Side-chain replacements in a nanobody against a VapC toxin

The target was a VapC family toxin from a type II toxin-antitoxin system of Actinomycetaceae, and the binder was a nanobody. All structures and binding outcomes described here were computational estimates, and none was measured.

Target sequence: MLLYFDTSAIVKLMRDEAETAALHRFMQSEPNIYFTCDLSRTEIGRVAIRQQLDPAIVAQTVGVFDILTLDTETYNQAASLLHPFLRSLDAIHLASALELGSELDGVVTYDDRMREAAHDCGLQVFSPR

Starting nanobody: EVQLVESGGGVVQPGRSLRLSCAASGFTFSRFRMHWVRQAPGKGLEWIGNITARGNTNYNPSLKSLVTISRDDSTNTLYLQMNSLRAEDTAIYYCARLPLPLPLPRGPEDYWGKGTLVTVSS

Predicted complex (target, then binder):
């Protein structure tokens, strides 16, 4: 599958949370391709600073993903999404995921607003637990 | 059957360069992220870097200026170029197909080569 991860899912690869074991099993069971966007580089870096993580773990986490670039069109698409409770950072993630078009098989997220918005866009949503 | 076979190891003088190869078979190589990992004598595994299916590379920050990872999907071959070799680069070098990066838990889709020994010695 071709899958887009938002930050709520990526942080479970960086630290042990209640859902981390299930997410590992989900990712280890099949050959999948994982995408995220440039915003996640910042978010991964901020988590690593807060948790005092080895820089190698930052590089390894980033290396899980093919990274989509953010441009003005991505930001404009995010601004125009018709989900009134979707927060700006989640809207950027969703707009980036939608740029993958019909090749995208789904979104991996644990954020309820992101899950609802992605589902309303007709995307399959995964939240292994 | 997934197989990964490293080659190109041997004895090399300090300051020289060396290119390792990994021949992949038993899977669609072009679809997979591939890793290089090394183990120095008496040490744990050290992640060198990876290359994604789309050709993006990520390196251990401590090695970034010394190594280059590339792939040739037409020949199912992964490469590691190492420059300015030092005695501390003496290790067994492994090619790997890993769903999750080190140090995360190992699983049934982890595949490793047998490794190739590189010895940096005057």
């Amino acid at each position: 599958m071709l899958l887009y991860f938002d930050t709520s899912a990526i942080v479970k690869l960086m630290r042990d949370e209640a859902e981390t074991a299930a997410l590992h099993r989900f990712m280890q069971s099949e050959p999948n391709i994982y995408f995220t966007c440039d915003l996640s580089r910042t978010e991964i870096g901020r988590v690593a600073i807060r948790q005092q993580l080895d820089p190698a773990i930052v590089a390894q986490t980033v290396g899980v993903f093919d990274i989509l670039t953010l441009d003005t069109e991505t930001y404009n698409q995010a601004a125009s999404l018709l989900h009134p409770f979707l927060r700006s950072l989640d809207a950027i993630h969703l707009a980036s995921a939608l740029e993958l078009g019909s090749e995208l098989d789904g979104v991996v997220t644990y954020d309820d607003r992101m899950r609802e918005a992605a589902h309303d866009c007709g995307l399959q949503v995964f939240s292994p637990r | 059957e997934v197989q990964l076979v490293e080659s190109g190891g041997g004895v090399v003088q300090p300051g020289r360069s060396l290119r390792l190869s990994c021949a992949a078979s038993g899977f669609t190589f072009s679809r997979f992220r591939m890793h290089w990992v090394r183990q120095a004598p008496g040490k744990g595994l050290e992640w060198i870097g990876n290359i994604t299916a789309r050709g993006n590379t990520n390196y251990n920050p401590s090695l970034k200026s010394l190594v280059t990872i590339s792939r040739d999907d037409s020949t199912n071959t992964l490469y590691l170029q190492m420059n300015s070799l030092r005695a501390e680069d003496t290790a067994i070098y492994y090619c790997a197909r890993l769903p999750l990066p080190l140090p995360l838990p190992r699983g049934p889709e982890d595949y490793w080569g047998k490794g190739t020994l590189v010895t940096v010695s005057s």

Residues are numbered sequentially along each chain, without an antibody numbering scheme. In the starting model, the nanobody's proline-rich CDR3 loop lay across a helical surface of the toxin. Its Pro99, Leu100, Pro105 and Glu109 covered the patch formed by target His24, Met27 and Gln28, while Pro101, Leu102 and Pro103 met the patch of target Ile57, Gln60 and Val64. CDR2 gathered around target Phe35, Gly63 and Asp66, with hydrogen bonds to the latter two. From CDR1, Phe32 rested on target Pro31 and Arg33 reached target Val64. Framework residues Trp47 and Pro61 extended the interface over target Pro55, Ala56, Ala59 and Gln60.

Each step was made from, and compared with, the best design so far, called the reference.

1. R31S, in CDR1, was predicted to be harmless but brought no gain, so the starting design remained the reference. Arg31 had only grazed target Pro31 and Ile33, and serine made no lasting contact. The long, charged side chain apparently contributed little at this edge of the interface.

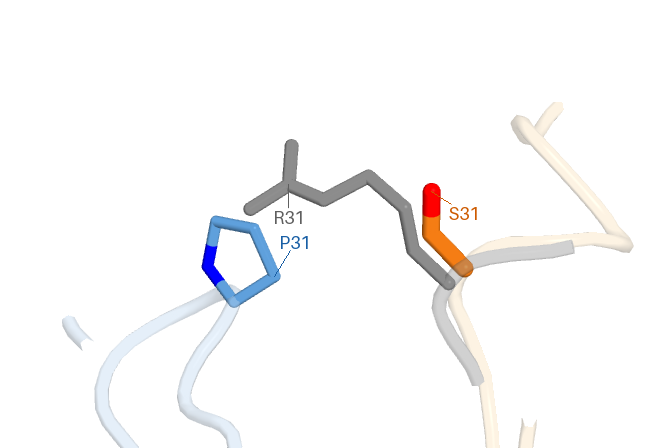
R31S near target Pro31, with the old side chain in gray, the new one in orange and the target in blue. These views use one predicted model apiece and draw its polar contacts as dashes; the discussion ignores those that don't recur across predictions.

2. P101N/P103I, in CDR3, was predicted to destabilize the complex severely and was dropped. Pro101 had rested against target Gln60 and Val64, and Pro103 against target Ile57; afterwards the nanobody could not be placed reliably. Proline restricts the backbone as well as offering a nonpolar ring, so the loop may have lost its shape, though neither replacement could be blamed alone.

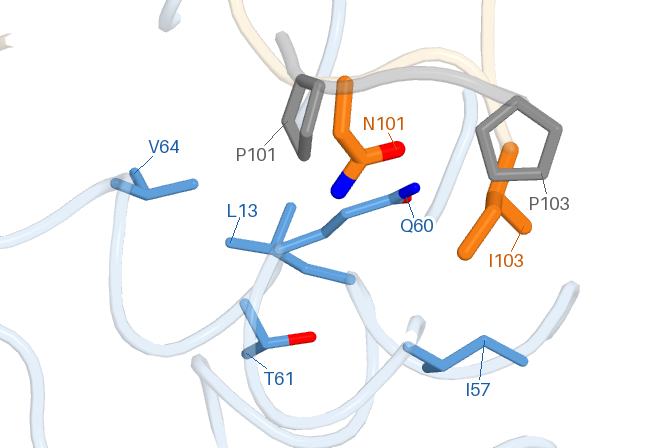
P101N/P103I with target Leu13, Ile57, Gln60, Thr61 and Val64.

3. The CDR2 replacement R54F left predicted stability about the same and was not kept. Phenylalanine lay against target Phe35 and Asp66, just as arginine had. This suggested that covering these strand residues mattered more than carrying a positive charge, even beside an aspartate.

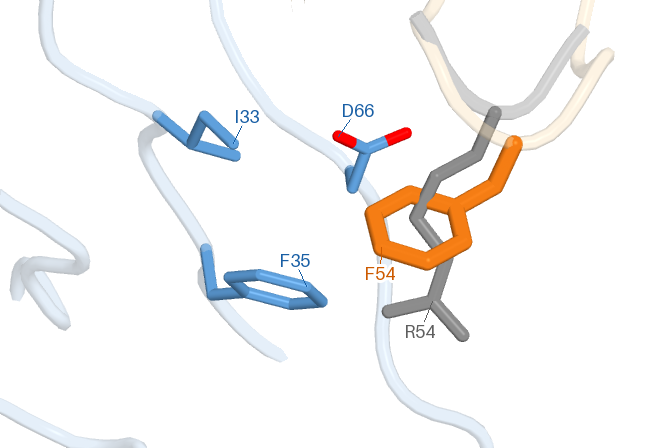
R54F beside target Ile33, Phe35 and Asp66.

4. T52K, also in CDR2, was predicted to be very harmful, and threonine stayed. Thr52 had formed a hydrogen bond with target Asp66, whereas the lysine variant gave no trustworthy model of the complex. Lysine might seem a natural partner for aspartate, but it was probably too long for a site served by a short hydroxyl-bearing side chain.

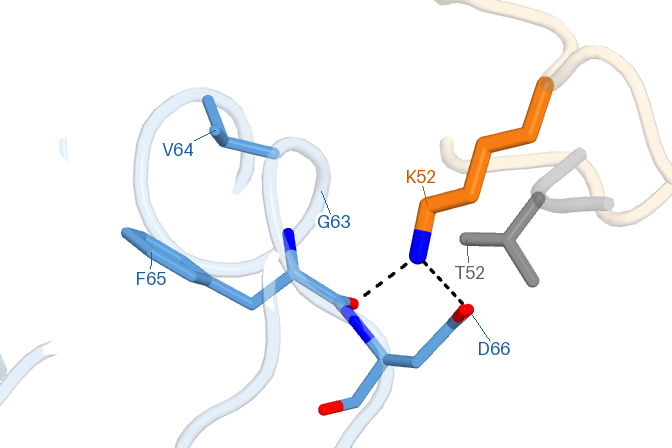
T52K with target Gly63, Val64, Phe65 and Asp66.

5. R31L/G107A, spanning CDR1 and CDR3, was predicted to destabilize the complex greatly and was discarded. Arg31 had only brushed target Pro31 and Ile33, and Gly107 target Gln28, so their contacts did not explain why the variant lacked a dependable binding position. Glycine may have allowed a loop turn that alanine resisted, but the two replacements were not tested separately.

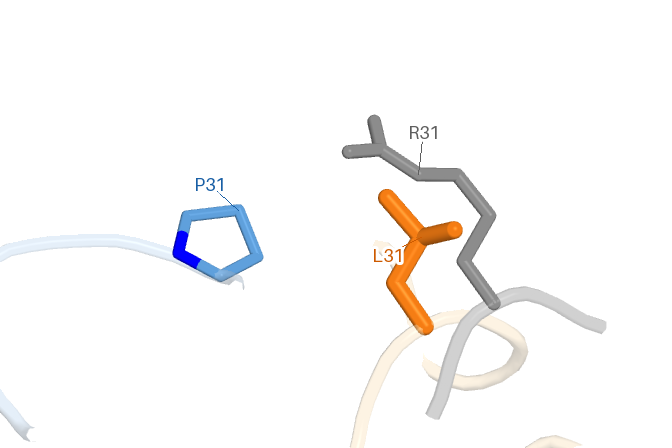
R31L next to target Pro31.

6. On its own, L100N in CDR3 was predicted to be highly harmful, leaving the reference in place. Leu100 had nestled against target His24, Met27 and Gln28, and with asparagine the nanobody's placement became uncertain. Since asparagine is polar and only somewhat smaller, the likely cause was the loss of nonpolar contact with this helix.

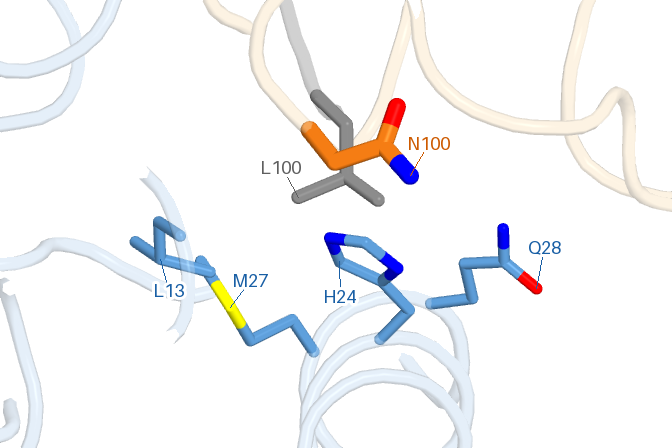
L100N among target Leu13, His24, Met27 and Gln28.

7. A large destabilization was predicted for L100T/L102H, which was set aside. In the reference, Leu100 covered target His24, Met27 and Gln28, and the backbone of Leu102 formed a hydrogen bond with target Gln60. The variant yielded no credible arrangement to inspect. The result fitted a need for a nonpolar side chain at position 100, although His102 may have added to the damage.

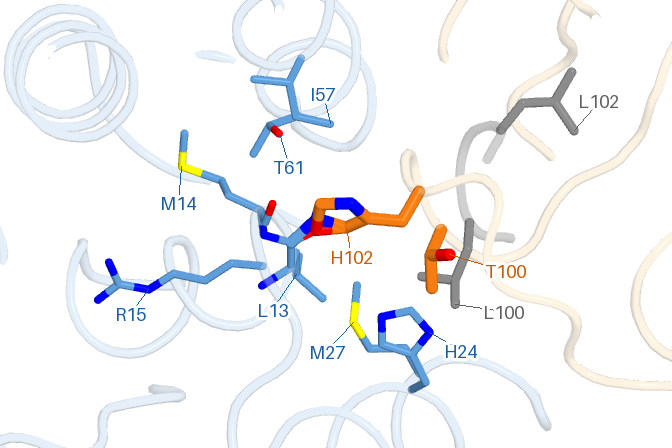
L100T/L102H with target residues including Leu13, His24, Met27 and Ile57.

8. P99V, in CDR3, was predicted to be helpful, and this design became the reference. Pro99 had touched target Gln28; valine kept that contact and also reached target Met27. Its branched, nonpolar side chain plausibly suited the methionine and extended the patch already covered by the nanobody's Leu100.

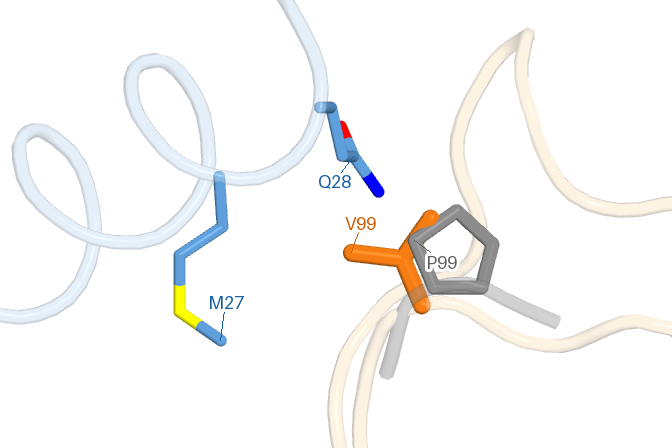
P99V against target Met27 and Gln28.

9. Further along CDR3, P108S was predicted to destabilize the complex and was not carried forward. Pro108 had made only glancing contact with target Gln28, and serine had no consistent partner. So small a change in contact hardly explained the loss; the proline may instead have helped to hold the loop in shape.

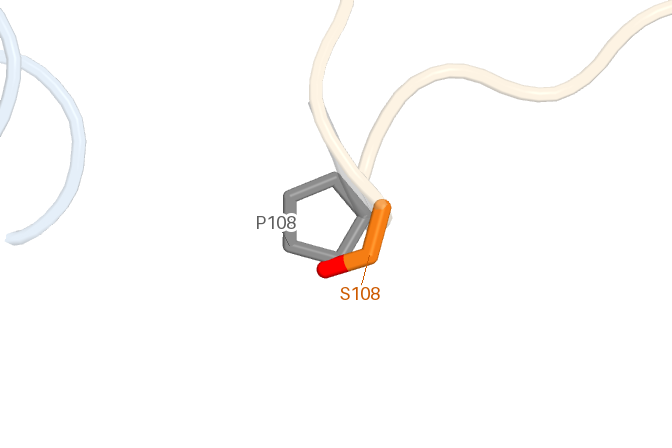
P108S, with the old binder laid onto the new pose and no target residue near enough to be drawn.

10. Together, R33L/P103F were predicted to stabilize the complex, and both joined Val99 in the reference. In CDR1, Leu33 still leaned on target Val64 but gave up arginine's hydrogen bond to that residue's backbone. In CDR3, Phe103 retained proline's contact with target Ile57 and added target Gln60. The broad aromatic ring may have covered the helix better, and leucine may have suited the nonpolar valine, but the gain could be assigned only to the pair.

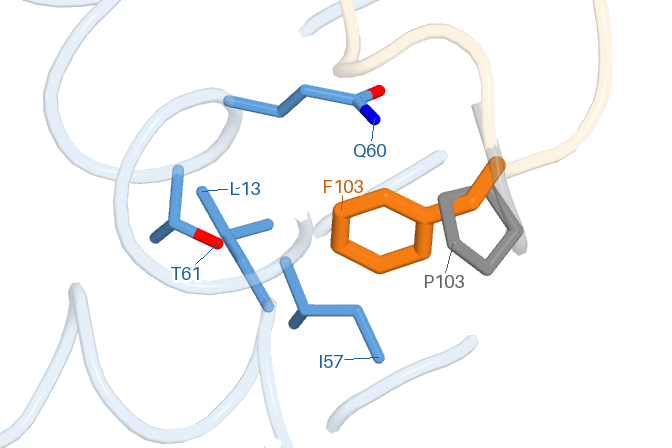
P103F with target Leu13, Ile57, Gln60 and Thr61.

11. L100H/L102Q was predicted to be very harmful and was rejected. His100 left leucine's site on target His24, Met27 and Gln28 for target Leu13, Thr61 and Val64, forming a hydrogen bond with Thr61. Gln102 touched target Ile57 in place of the earlier backbone bond to target Gln60. The nanobody's Glu109 and Asp110 picked up target Gln28, but its Phe103 lost target Ile57 and Gln60, and its Leu104 lost target Leu13. The new hydrogen bonds apparently could not repay the disrupted nonpolar packing along CDR3.

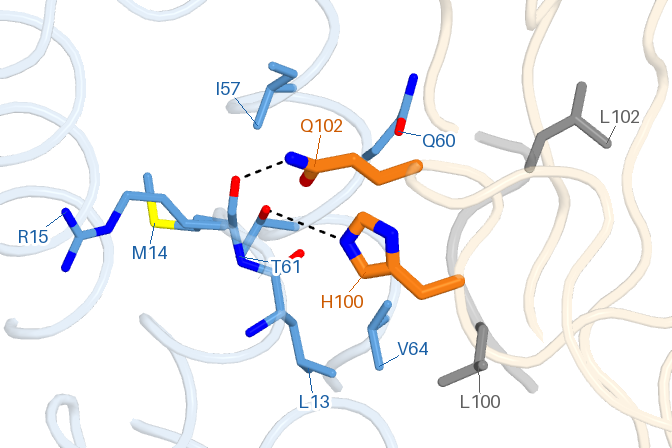
L100H/L102Q with target residues including Leu13, Ile57, Gln60, Thr61 and Val64.

12. The single replacement F103I was predicted to be harmful, so phenylalanine was retained. Isoleucine still met target Ile57 but no longer reached target Gln60, and the nanobody's Thr52 lost its packing against target Asp66. Being hydrophobic thus seemed insufficient at position 103, where the reach and flat face of the ring probably counted too.

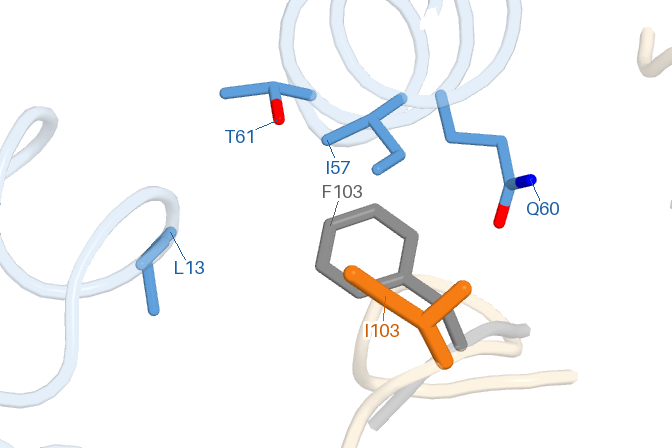
F103I beside target Leu13, Ile57, Gln60 and Thr61.

13. With L100Q/L102N, the complex was predicted to be strongly destabilized, and the reference stood. Amide side chains replaced the leucine lying on target His24, Met27 and Gln28 and the leucine whose backbone bonded to target Gln60. No reliable bound arrangement emerged. Polarity at position 100 was again a likely cause, while the share due to position 102 remained unknown.

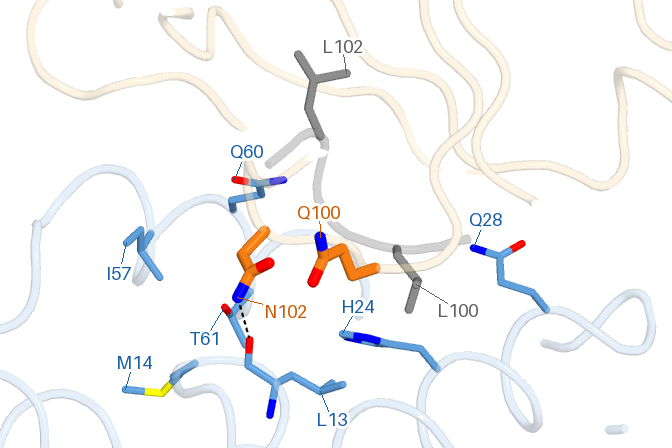
L100Q/L102N with target residues including His24, Gln28, Ile57 and Gln60.

14. F32V/P101Q, in CDR1 and CDR3, was predicted to be harmful and was not adopted. Val32 preserved the contact with target Pro31, whereas Gln101 traded proline's packing against target Gln60 and Val64 for a backbone hydrogen bond to Gln60. The nanobody shifted, gaining contacts with target His24, Ile33 and Asp66, but its Leu100 lost target Met27 and Gln28 and its Leu102 lost the bond to target Gln60. Removing the proline may have unseated the loop, though Val32 could also have contributed.

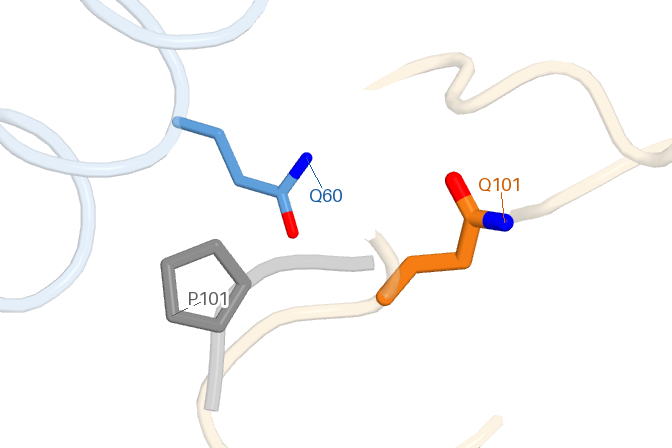
P101Q near target Gln60, with the old binder laid onto the new pose.

15. P101Y alone was predicted to destabilize the complex, and Pro101 stayed. Tyrosine lay against target Gln60 and bonded to it through its own backbone, but lacked proline's contact with target Val64. As the nanobody shifted, its Leu100 exchanged target His24 for Leu13, its Leu33 left target Val64, and its Thr52 lost packing against target Asp66. New contacts from Asn56 to target Asp66 and from Leu102 to target Ile57 apparently did not compensate. Proline's compact, rigid ring seemed to help position the wider interface.

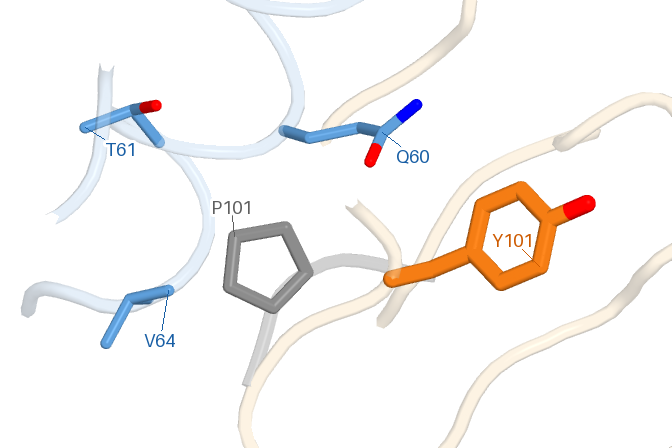
P101Y with target Gln60, Thr61 and Val64.

16. R106N, in CDR3, was predicted to be harmless, with no advantage that would change the reference. Both side chains merely skimmed target Gln28. A hydrogen bond appeared between the backbone of the nanobody's Phe103 and target Gln60, showing that an extra modelled bond need not mean a better design.

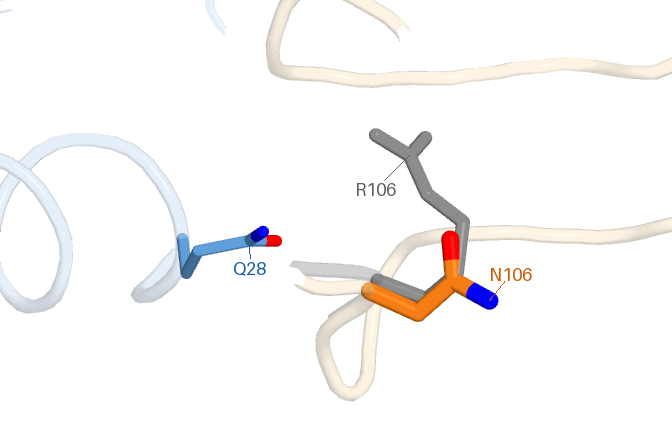
R106N near target Gln28.

17. In CDR2, N58A was predicted to be helpful and entered the reference. Asn58 had pressed against target Gly63, while the smaller alanine only brushed target Ala59 and Gly63. The backbone of the nanobody's Phe103 gained a hydrogen bond to target Gln60, but that bond had appeared without benefit in step 16, so the contacts did not fully explain the gain. Trimming the side chain may have eased crowding or avoided burying an amide that had no bonding partner on the target.

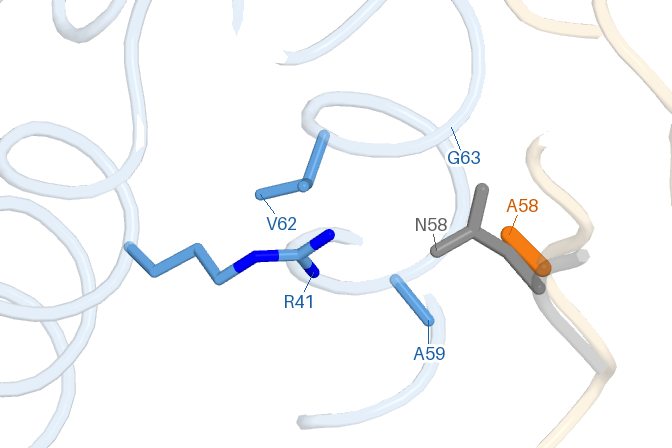
N58A with target Arg41, Ala59, Val62 and Gly63.

The best design overall carried R33L/N58A/P99V/P103F. It was predicted to form a far more stable complex than the starting nanobody, and its interface was modelled with confidence.

Final nanobody: EVQLVESGGGVVQPGRSLRLSCAASGFTFSRFLMHWVRQAPGKGLEWIGNITARGNTAYNPSLKSLVTISRDDSTNTLYLQMNSLRAEDTAIYYCARLVLPLFLPRGPEDYWGKGTLVTVSS

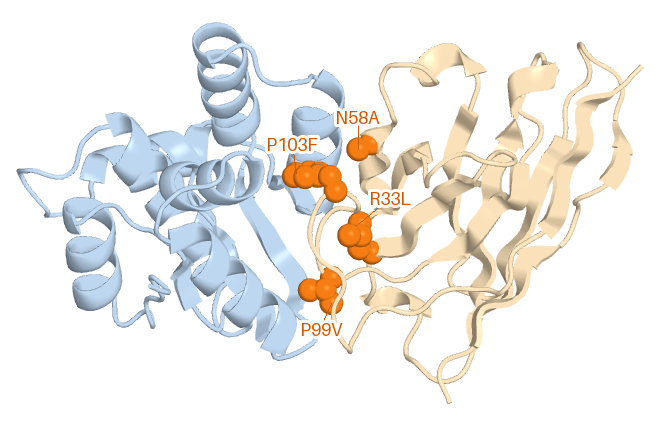
The whole final complex, with the target in pale blue, the binder in pale orange and the side chains that differ from the start as orange spheres.

Against this target, the predictions favored a nonpolar, well-shaped CDR3 spread over the toxin's helices. That meant valine at 99 and leucine at 100 over the patch of target His24, Met27 and Gln28, proline at 101 against target Gln60 and Val64, and an aromatic ring at 103 against target Ile57 and Gln60. Leu104 added contact with target Leu13 and His24, while the loop's backbone bonded to target Gln60 from positions 102 and 103 and to target Gln28 from position 105.

Around that core, the favored design kept compact polar residues in CDR2: Asn50 bonded to the backbone of target Gly63, Thr52 to target Asp66, and Asn56 to the backbone of target Ile67. Alanine was preferred to asparagine at 58, and either arginine or phenylalanine served at 54. Phe32, Leu33, Trp47 and Pro61 of the nanobody supplied further nonpolar contact, though none was tested alone, and its arginines at 31 and 106 could give way to smaller polar residues.

The predictions argued most strongly against polar side chains at 100 and lysine at 52, and also against replacing Pro101 or Pro108, reducing Phe103 to isoleucine, or combining Leu31 with Ala107. They generally favored preserving the loop's nonpolar fit over gaining hydrogen bonds at its expense.